The target was a bacterial protein containing an Imm33 immunity protein domain, and the binder was a nanobody (VHH).

Target sequence: MSTKSFKIAAENIKPLAPGRGACVATDMITVQGLPVRFMYREAPRDANDSGWAFFSGEETDDYVDDAKNLGVYDVNTIANYDPSIVDYLDAPVGSAFEKPAGNKKFVIAEED

Starting nanobody sequence: EVQLLESGGGEVQPGGSLRLSCAASGFTISSYIMSWYRQAPGKQREWVSVIVEDGILYYAESVKGRFTISRDNAKNTLYLQMSSLRAEDTAVYYCTSSNFRGIGRSGWKRYWGQGTLVTVKP

Predicted structure:
Amino acid sequence: MSTKSFKIAAENIKPLAPGRGACVATDMITVQGLPVRFMYREAPRDANDSGWAFFSGEETDDYVDDAKNLGVYDVNTIANYDPSIVDYLDAPVGSAFEKPAGNKKFVIAEED
Amino acid sequence: EVQLLESGGGEVQPGGSLRLSCAASGFTISSYIMSWYRQAPGKQREWVSVIVEDGILYYAESVKGRFTISRDNAKNTLYLQMSSLRAEDTAVYYCTSSNFRGIGRSGWKRYWGQGTLVTVKP
């Protein structure tokens, strides 16, 4: 049973990006309500997996290494938390995007 | 050290063909997601085509049916065969690799080549 206090109740989720399968996101998005500022698409693990992972950009390595800070969601759920991801969801496996500080749009992520 | 070195760009007439090559060193390309991106003058860089480690292929809608991505693992070289070229295909084309070794920003690595210019005459 999840004890997480999600920012958006399930009954308030709207069809912004339906039918795209499952993804991973950190609690910084769904519990703390921070926008997505980093995302990438890796090879899907099964037919229900989109391959997408979504991050606020504030996560430390220790934070993401703790599985309690992560969740599996419908991609549509994360689109409700941050609709700015929607235009990028057709990008292929291997894609990575980031929002520069103060920017509303994603750019192709560069190696730090 | 990792290097990606593109070649094969040049000027071509509309409807023509070119083959781009990307010689890789410092890693084995079959173990990475390999991609071609392009950047037209005044535009943001965009993906063109991808080959995943297990051989699955992706193409941007604008190039599907005209471009073919492939790799030669013995030569450690990625290719992009371009045909039926159009003026809107004019861009610097970049070879890139992605590797995912864990979750989060530090689990992701990407390398870029220097680019090769393709000009399709109007």
């Amino acid at each position: 049973m999840s004890t997480k206090s999600f920012k958006i109740a399930a009954e308030n989720i709207k069809p912004l990006a339906p039918g795209r399968g499952a993804c991973v996101a950190t609690d910084m998005i769904t519990v703390q309500g921070l926008p997505v500022r980093f995302m990438y698409r890796e090879a899907p693990r099964d037919a229900n997996d989109s391959g997408w992972a979504f991050f606020s950009g504030e996560e430390t390595d220790d934070y993401v290494d703790d599985a309690k800070n992560l969740g599996v969601y419908d991609v549509n759920t994360i689109a409700n938390y941050d609709p700015s991801i929607v235009d990028y969801l057709d990008a292929p496996v291997g894609s990575a995007f980031e929002k520069p500080a103060g920017n509303k749009k994603f750019v192709i992520a560069e190696e730090d | 050290e990792v290097q990606l070195l593109e070649s094969g760009g040049g000027e071509v007439q509309p409807g023509g063909s070119l083959r781009l090559s990307c010689a890789a060193s410092g890693f084995t390309i079959s173990s990475y997601i390999m991609s071609w991106y392009r950047q037209a003058p005044g535009k943001q860089r965009e993906w063109v085509s991808v080959i995943v480690e297990d051989g699955i292929l992706y193409y941007a809608e604008s190039v599907k049916g005209r471009f073919t991505i492939s790799r030669d693992n013995a030569k450690n070289t990625l290719y992009l065969q371009m045909s039926s070229l159009r003026a809107e295909d004019t861009a610097v084309y970049y070879c890139t690799s992605s590797n995912f070794r864990g979750i989060g920003r530090s689990g992701w690595k990407r390398y870029w080549g220097q680019g090769t210019l393709v000009t399709v005459k109007p």

The site on the target combined an aromatic patch on strands (Phe38, Tyr40 and Phe55), helical residues Asp61 and Val64, a stretch from Pro92 to Glu98, and a terminal loop running from Ile108 into the acidic Glu110, Glu111 and Asp112. Numbering is sequential along each chain and follows no antibody scheme. All structures and outcomes here came from computational prediction, with no assay behind them.

Each mutant was built on the baseline, meaning the best design up to that point, and compared with it. The starting nanobody was the first baseline.

## Mutant 1: I33P/Y111G

The binder's Ile33, in CDR1, rested against target Val93 and Gly94, while its Tyr111, in CDR3, only grazed target Glu111. With proline and glycine in their places, the mutant ranked far worse and was dropped. No reliable complex was predicted. Proline removes a backbone NH and glycine adds flexibility, so either edit may have disturbed the local structure, but their effects could not be separated.

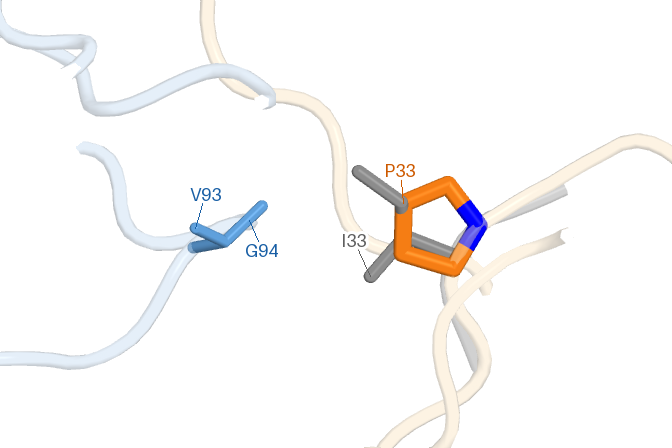
I33P laid onto the baseline pose near target Val93 and Gly94, with the old side chain in gray, the new one in orange and target residues in blue. Each close-up shows one of several predicted models, with close polar atoms joined by dashes; the description keeps to bonds found in a majority of the models.

## Mutant 2: R105H

Arg105 in the binder's CDR3 lay against target Phe38, formed salt bridges with Glu98 and Asp112, and hydrogen-bonded to the backbone of Glu110. Histidine here was predicted to be strongly deleterious, so arginine stayed. The mutant could not be placed on the target with confidence. Being shorter and mostly uncharged at neutral pH, histidine was probably a poor partner for this acidic part of the site.

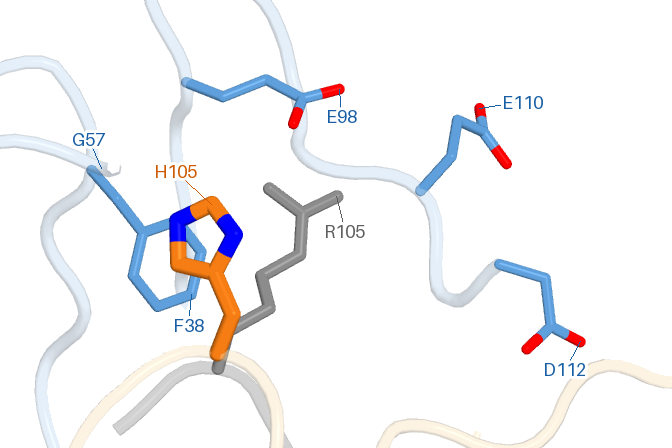
R105H with target Phe38, Gly57, Glu98, Glu110 and Asp112.

## Mutant 3: G102W

This edit put tryptophan at Gly102, a CDR3 residue of the binder that made only marginal contact with target Tyr40. It was computed to be unfavorable and was not kept. The binding geometry was uncertain. The indole may have been hard to accommodate, or the loop may have relied on the backbone freedom of glycine.

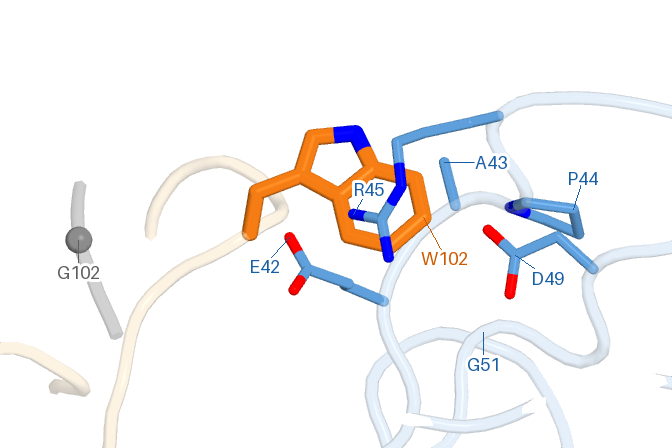
G102W overlaid on the baseline pose, with target Glu42, Ala43, Pro44, Arg45, Asp49 and Gly51.

## Mutant 4: I103G/R110F

Two CDR3 residues of the binder changed together. Ile103 had nestled against target Phe55, Val64 and Leu70, and Arg110 had hydrogen-bonded to the backbone of target Gly94. The pair ranked far worse, leaving the baseline unchanged, and no dependable pose emerged. Glycine removes a hydrophobic side chain, and a phenyl ring cannot donate arginine's hydrogen bond. Either loss could have contributed.

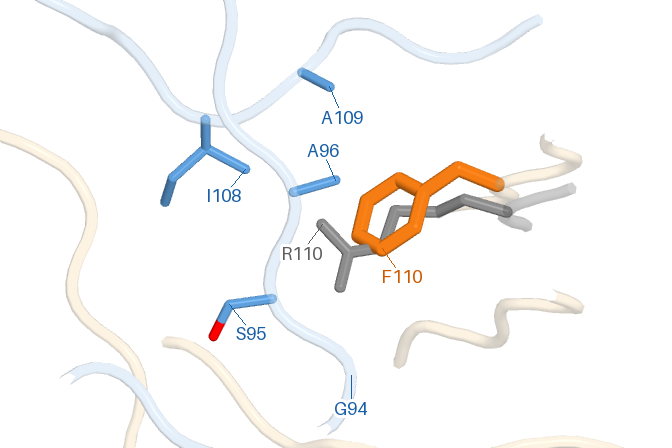
R110F with target Gly94, Ser95, Ala96, Ile108 and Ala109.

## Mutant 5: S106T

Ser106 in the binder's CDR3, which hydrogen-bonded to target Asp61, became threonine. The edit was predicted to be neutral, and the baseline kept serine. Thr106 preserved the hydrogen bond and added some packing against Asp61. Both side chains carry a hydroxyl, which probably made them interchangeable, and the extra methyl group brought no evident gain.

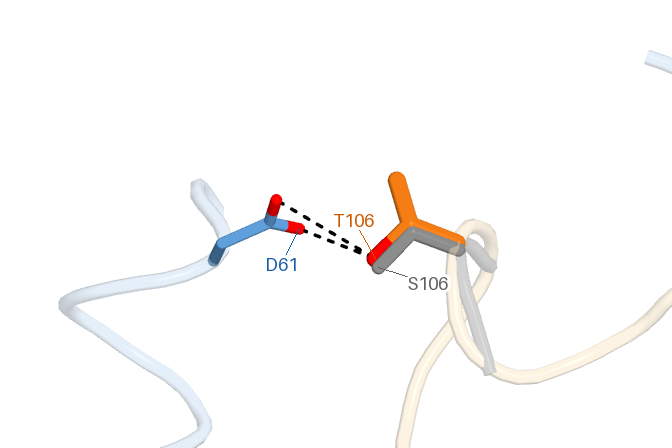
S106T beside target Asp61.

## Mutant 6: G102Y

Tyrosine replaced the binder's Gly102, which lightly brushed target Tyr40. This mutant ranked worse and was set aside. Its position on the target was unresolved, as with tryptophan. Two aromatic residues had now fared similarly, suggesting that bulk or the loss of glycine did not suit this part of CDR3. Neither showed whether a small side chain would fit.

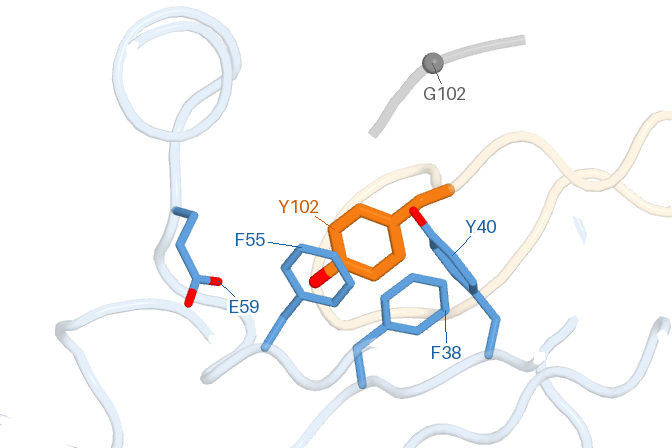
G102Y superimposed on the baseline pose, with target Phe38, Tyr40, Phe55 and Glu59.

## Mutant 7: G104S

Gly104 in the binder's CDR3 used its backbone to hydrogen-bond with target Tyr40. Changing it to serine was computed to be highly unfavorable, and glycine was retained. The prediction gave no trustworthy interface. Serine can in principle make the same backbone bond, so the likely problem was a lack of room or a loop conformation that glycine adopts more easily.

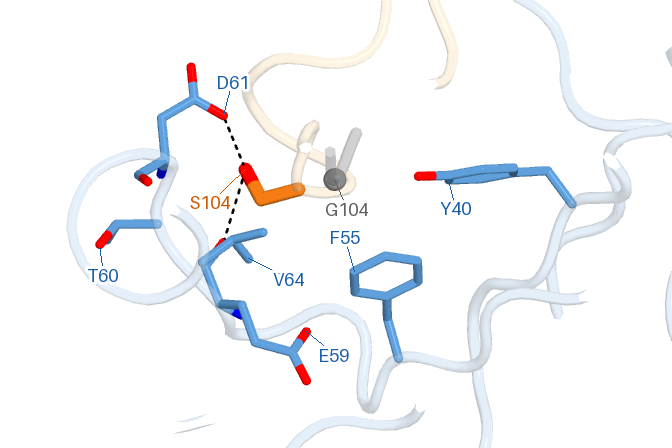
G104S among target Tyr40, Phe55, Glu59, Thr60, Asp61 and Val64.

## Mutant 8: V52W/S98N

The binder's Val52, in CDR2, touched target Val93, and its Ser98, in CDR3, hydrogen-bonded to the backbone of target Gly94. Tryptophan and asparagine at these positions were together predicted to be strongly deleterious, and neither was carried forward. The complex could not be modelled reliably. Both edits added volume against the same short stretch of target, so crowding was plausible, though neither could be blamed individually.

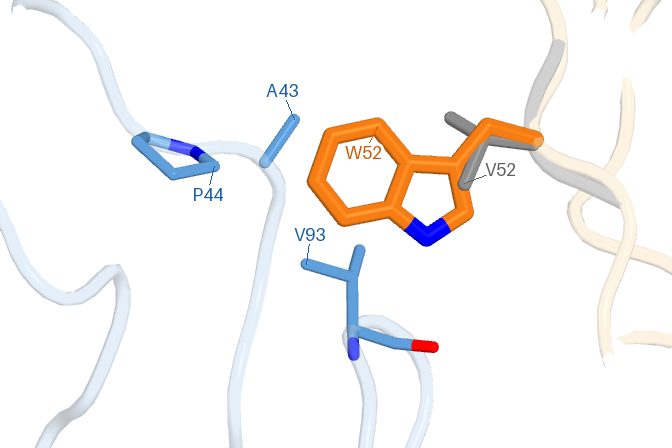
V52W laid onto the baseline pose, with target Ala43, Pro44 and Val93.

## Mutant 9: S98T

Here the binder's Ser98, hydrogen-bonded to the target's Gly94 backbone, was changed alone to threonine. The mutant ranked better and became the baseline. Thr98 lacked that hydrogen bond and only skimmed Gly94, so its contacts did not explain the gain. One possibility is that a small, beta-branched side chain steadied the base of CDR3 in a way that serine or asparagine would not.

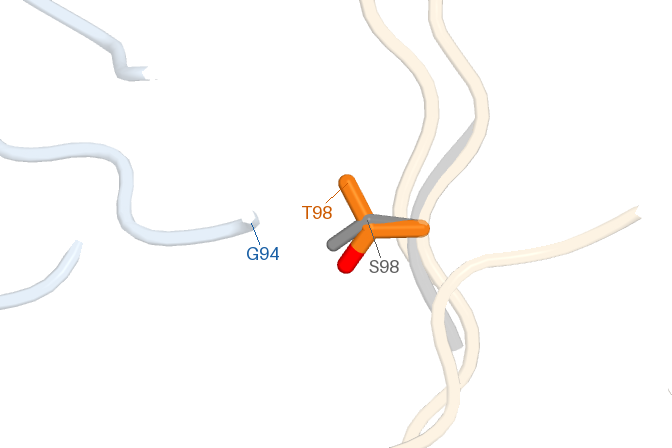
S98T next to target Gly94.

## Mutant 10: R105Y

In the baseline carrying S98T, the binder's Arg105 lay against target Phe38 and formed a salt bridge with Glu98. Tyrosine in its place was computed to be unfavorable and was not adopted. Tyr105 still met Phe38, but the salt bridge was gone. The ring apparently reproduced the nonpolar role of arginine while offering no charge to complement the target's carboxylates.

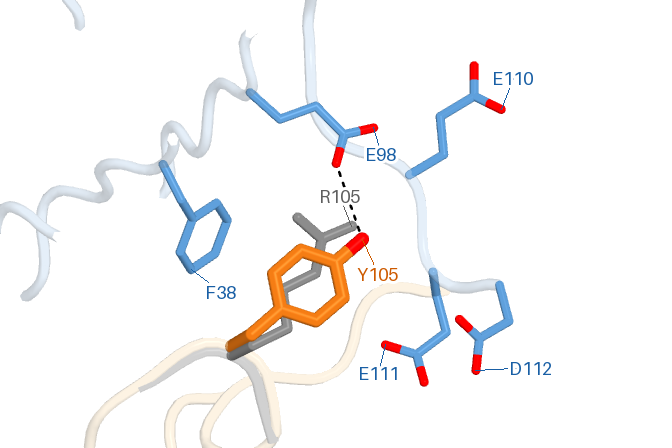
R105Y with target Phe38, Glu98, Glu110, Glu111 and Asp112.

## Mutant 11: R105W

The binder's Arg105, partner of target Phe38 and Glu98, was next replaced by tryptophan. The design ranked far worse, and arginine remained. No credible pose was obtained. Histidine, tyrosine and tryptophan all lack a positive charge on a long, flexible chain, which probably accounted for their shared direction. The bulk of the indole may have added a further cost.

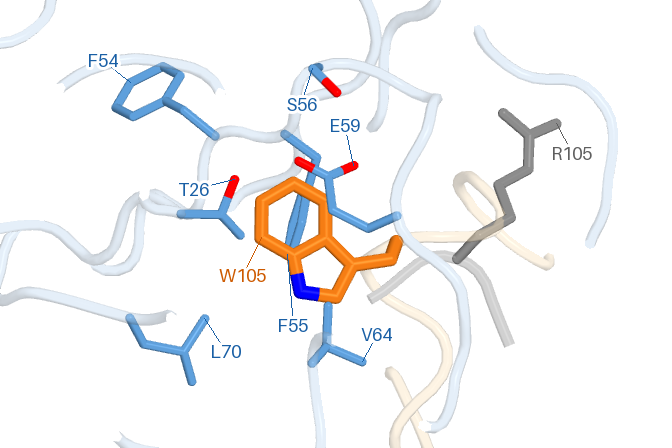
R105W overlaid on the baseline pose, with target residues including Phe54, Phe55, Val64 and Leu70.

## Mutant 12: F100H

Phe100 in the binder's CDR3 sat against target Tyr40, Arg41, Glu42 and Gly94, linking two segments of the site. The edit to histidine was predicted to be severely deleterious and was discarded. The mutant's contacts were too uncertain to interpret. A smaller, more polar ring probably could not cover this surface as phenylalanine did, and would cost more to remove from water.

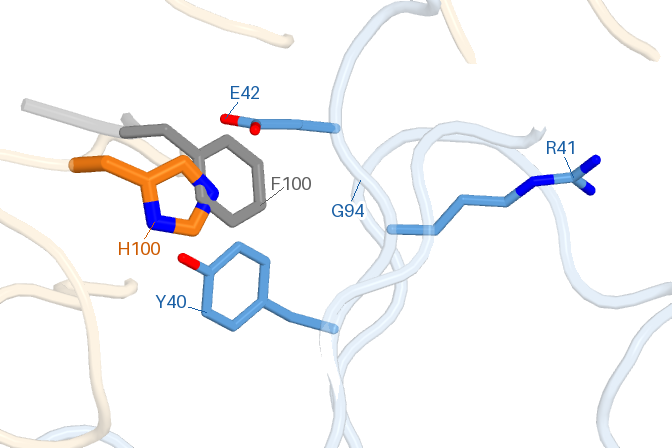
F100H with target Tyr40, Arg41, Glu42 and Gly94.

## Mutant 13: Y32N

Tyr32 in the binder's CDR1 had no consistent contact with the target. With asparagine there, the mutant ranked about level with the baseline, which kept tyrosine. Asn32 made no lasting contact either. The position seemed to lie outside the interface, which would explain its tolerance of a much smaller side chain.

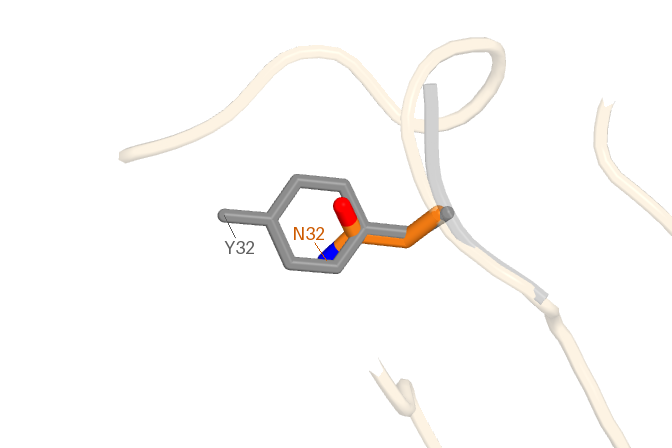
Y32N, with no target residue near enough to draw.

## Mutant 14: Y58M

The binder's Tyr58, in CDR2, leaned on target Pro92 and Val93. Methionine at this position was computed to be unfavorable, so the baseline held. Met58 reached Pro92 but not Val93, and the binder's Val50 also lost its contact with Pro92. Aromatic rings often stack well on proline, and a flexible chain probably gave this hydrophobic cluster less support.

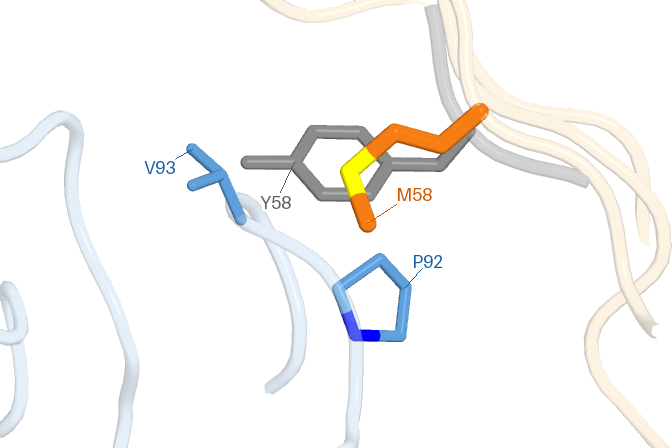
Y58M beside target Pro92 and Val93.

## Mutant 15: D54N/I56V

Asp54 and Ile56 in the binder's CDR2, neither in steady contact with the target, became asparagine and valine. The combination was predicted to be beneficial, and both edits joined S98T in the baseline. The new residues also made no persistent contact, so the interface offered no direct explanation. Removing a negative charge may have helped against an acidic target, or CDR2 may have settled differently, but neither edit was tested alone.

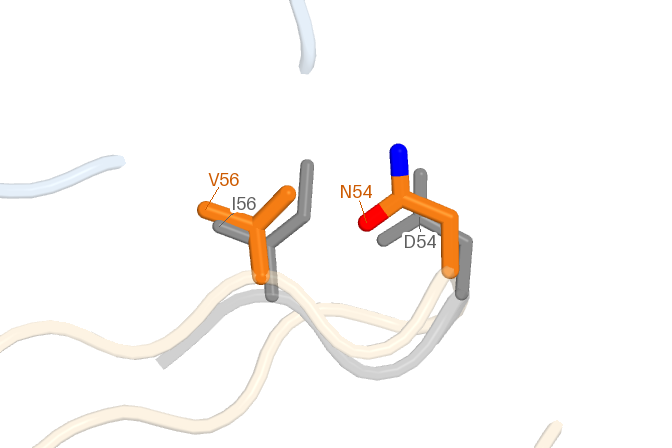
D54N/I56V, with no target residue close enough to be shown.

## Mutant 16: G104V

Valine was placed at the binder's Gly104, whose backbone hydrogen-bonded to target Tyr40. This mutant ranked far worse and was not retained. It had no well-defined pose on the target. Polar serine and nonpolar valine had both carried a large penalty, which pointed to limited space or backbone geometry more than to side-chain polarity.

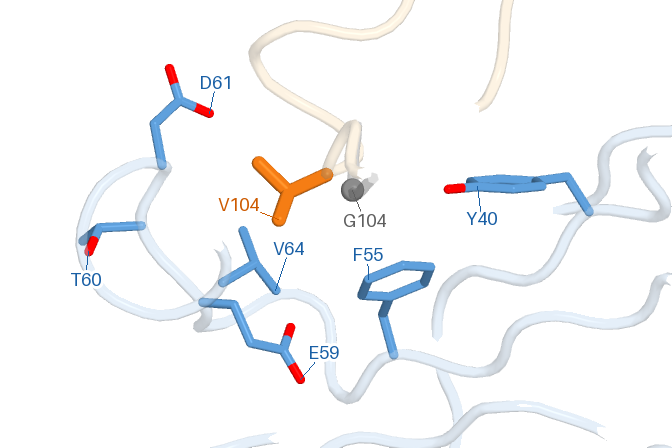
G104V among target Tyr40, Phe55, Glu59, Thr60, Asp61 and Val64.

## Mutant 17: R110H

Histidine replaced Arg110 in the binder's CDR3, which hydrogen-bonded to the backbone of target Gly94. The edit was computed to be favorable and entered the baseline. His110 gave up the Gly94 bond and hydrogen-bonded through its own backbone to target Glu111. Elsewhere, binder Arg105 gained a hydrogen bond to the backbone of target Glu110, while binder Ile103 lost contact with target Leu70 and binder Lys109 lost a salt bridge with target Glu111. CDR3 may have fitted the target's terminal loop better, although this mix of gains and losses left the cause uncertain.

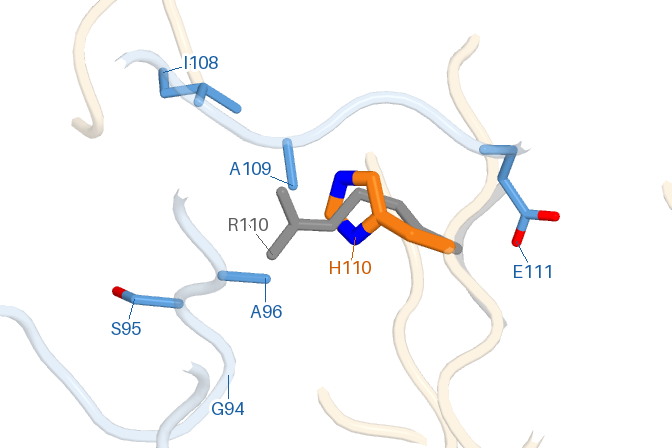
R110H with target Gly94, Ser95, Ala96, Ile108, Ala109 and Glu111.

## The resulting design

The best design of the series carried D54N/I56V/S98T/R110H. It ranked far better than the starting nanobody, and its interface was predicted with confidence.

Final sequence: EVQLLESGGGEVQPGGSLRLSCAASGFTISSYIMSWYRQAPGKQREWVSVIVENGVLYYAESVKGRFTISRDNAKNTLYLQMSSLRAEDTAVYYCTSTNFRGIGRSGWKHYWGQGTLVTVKP

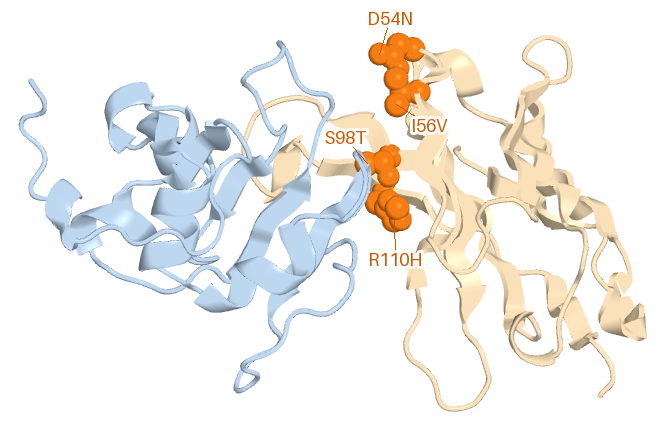
The whole final complex, with the target in pale blue, the binder in pale orange and the side chains changed by D54N/I56V/S98T/R110H as orange spheres.

## What the predictions favored

CDR3 carried most of the modelled interface. The predictions favored phenylalanine at binder position 100, against target Tyr40 to Glu42 and Gly94, and glycine at 104, with its backbone bonded to target Tyr40. At 105 they favored arginine, which combined contact with target Phe38 and salt bridges to Glu98 and Asp112. Serine or threonine at 106 served for target Asp61. Binder Ile103 covered target Phe55 and Val64, and binder Trp108 spanned the aromatic patch and terminal loop, though the former was never edited alone and the latter never at all.

A second, hydrophobic patch gathered binder Ile33, Trp47, Val50, Val52 and Tyr58 around target Pro92 and Val93, with tyrosine preferred to methionine at 58. Binder Tyr37 met target Ile108. Around these contacts, the predictions favored threonine at binder position 98, histidine at 110, and the Asn54/Val56 pair.

On this computed evidence, the edits to avoid in the binder were a side chain at 104, a large aromatic at 102, histidine in place of Phe100, and an aromatic ring in place of the long, charged Arg105.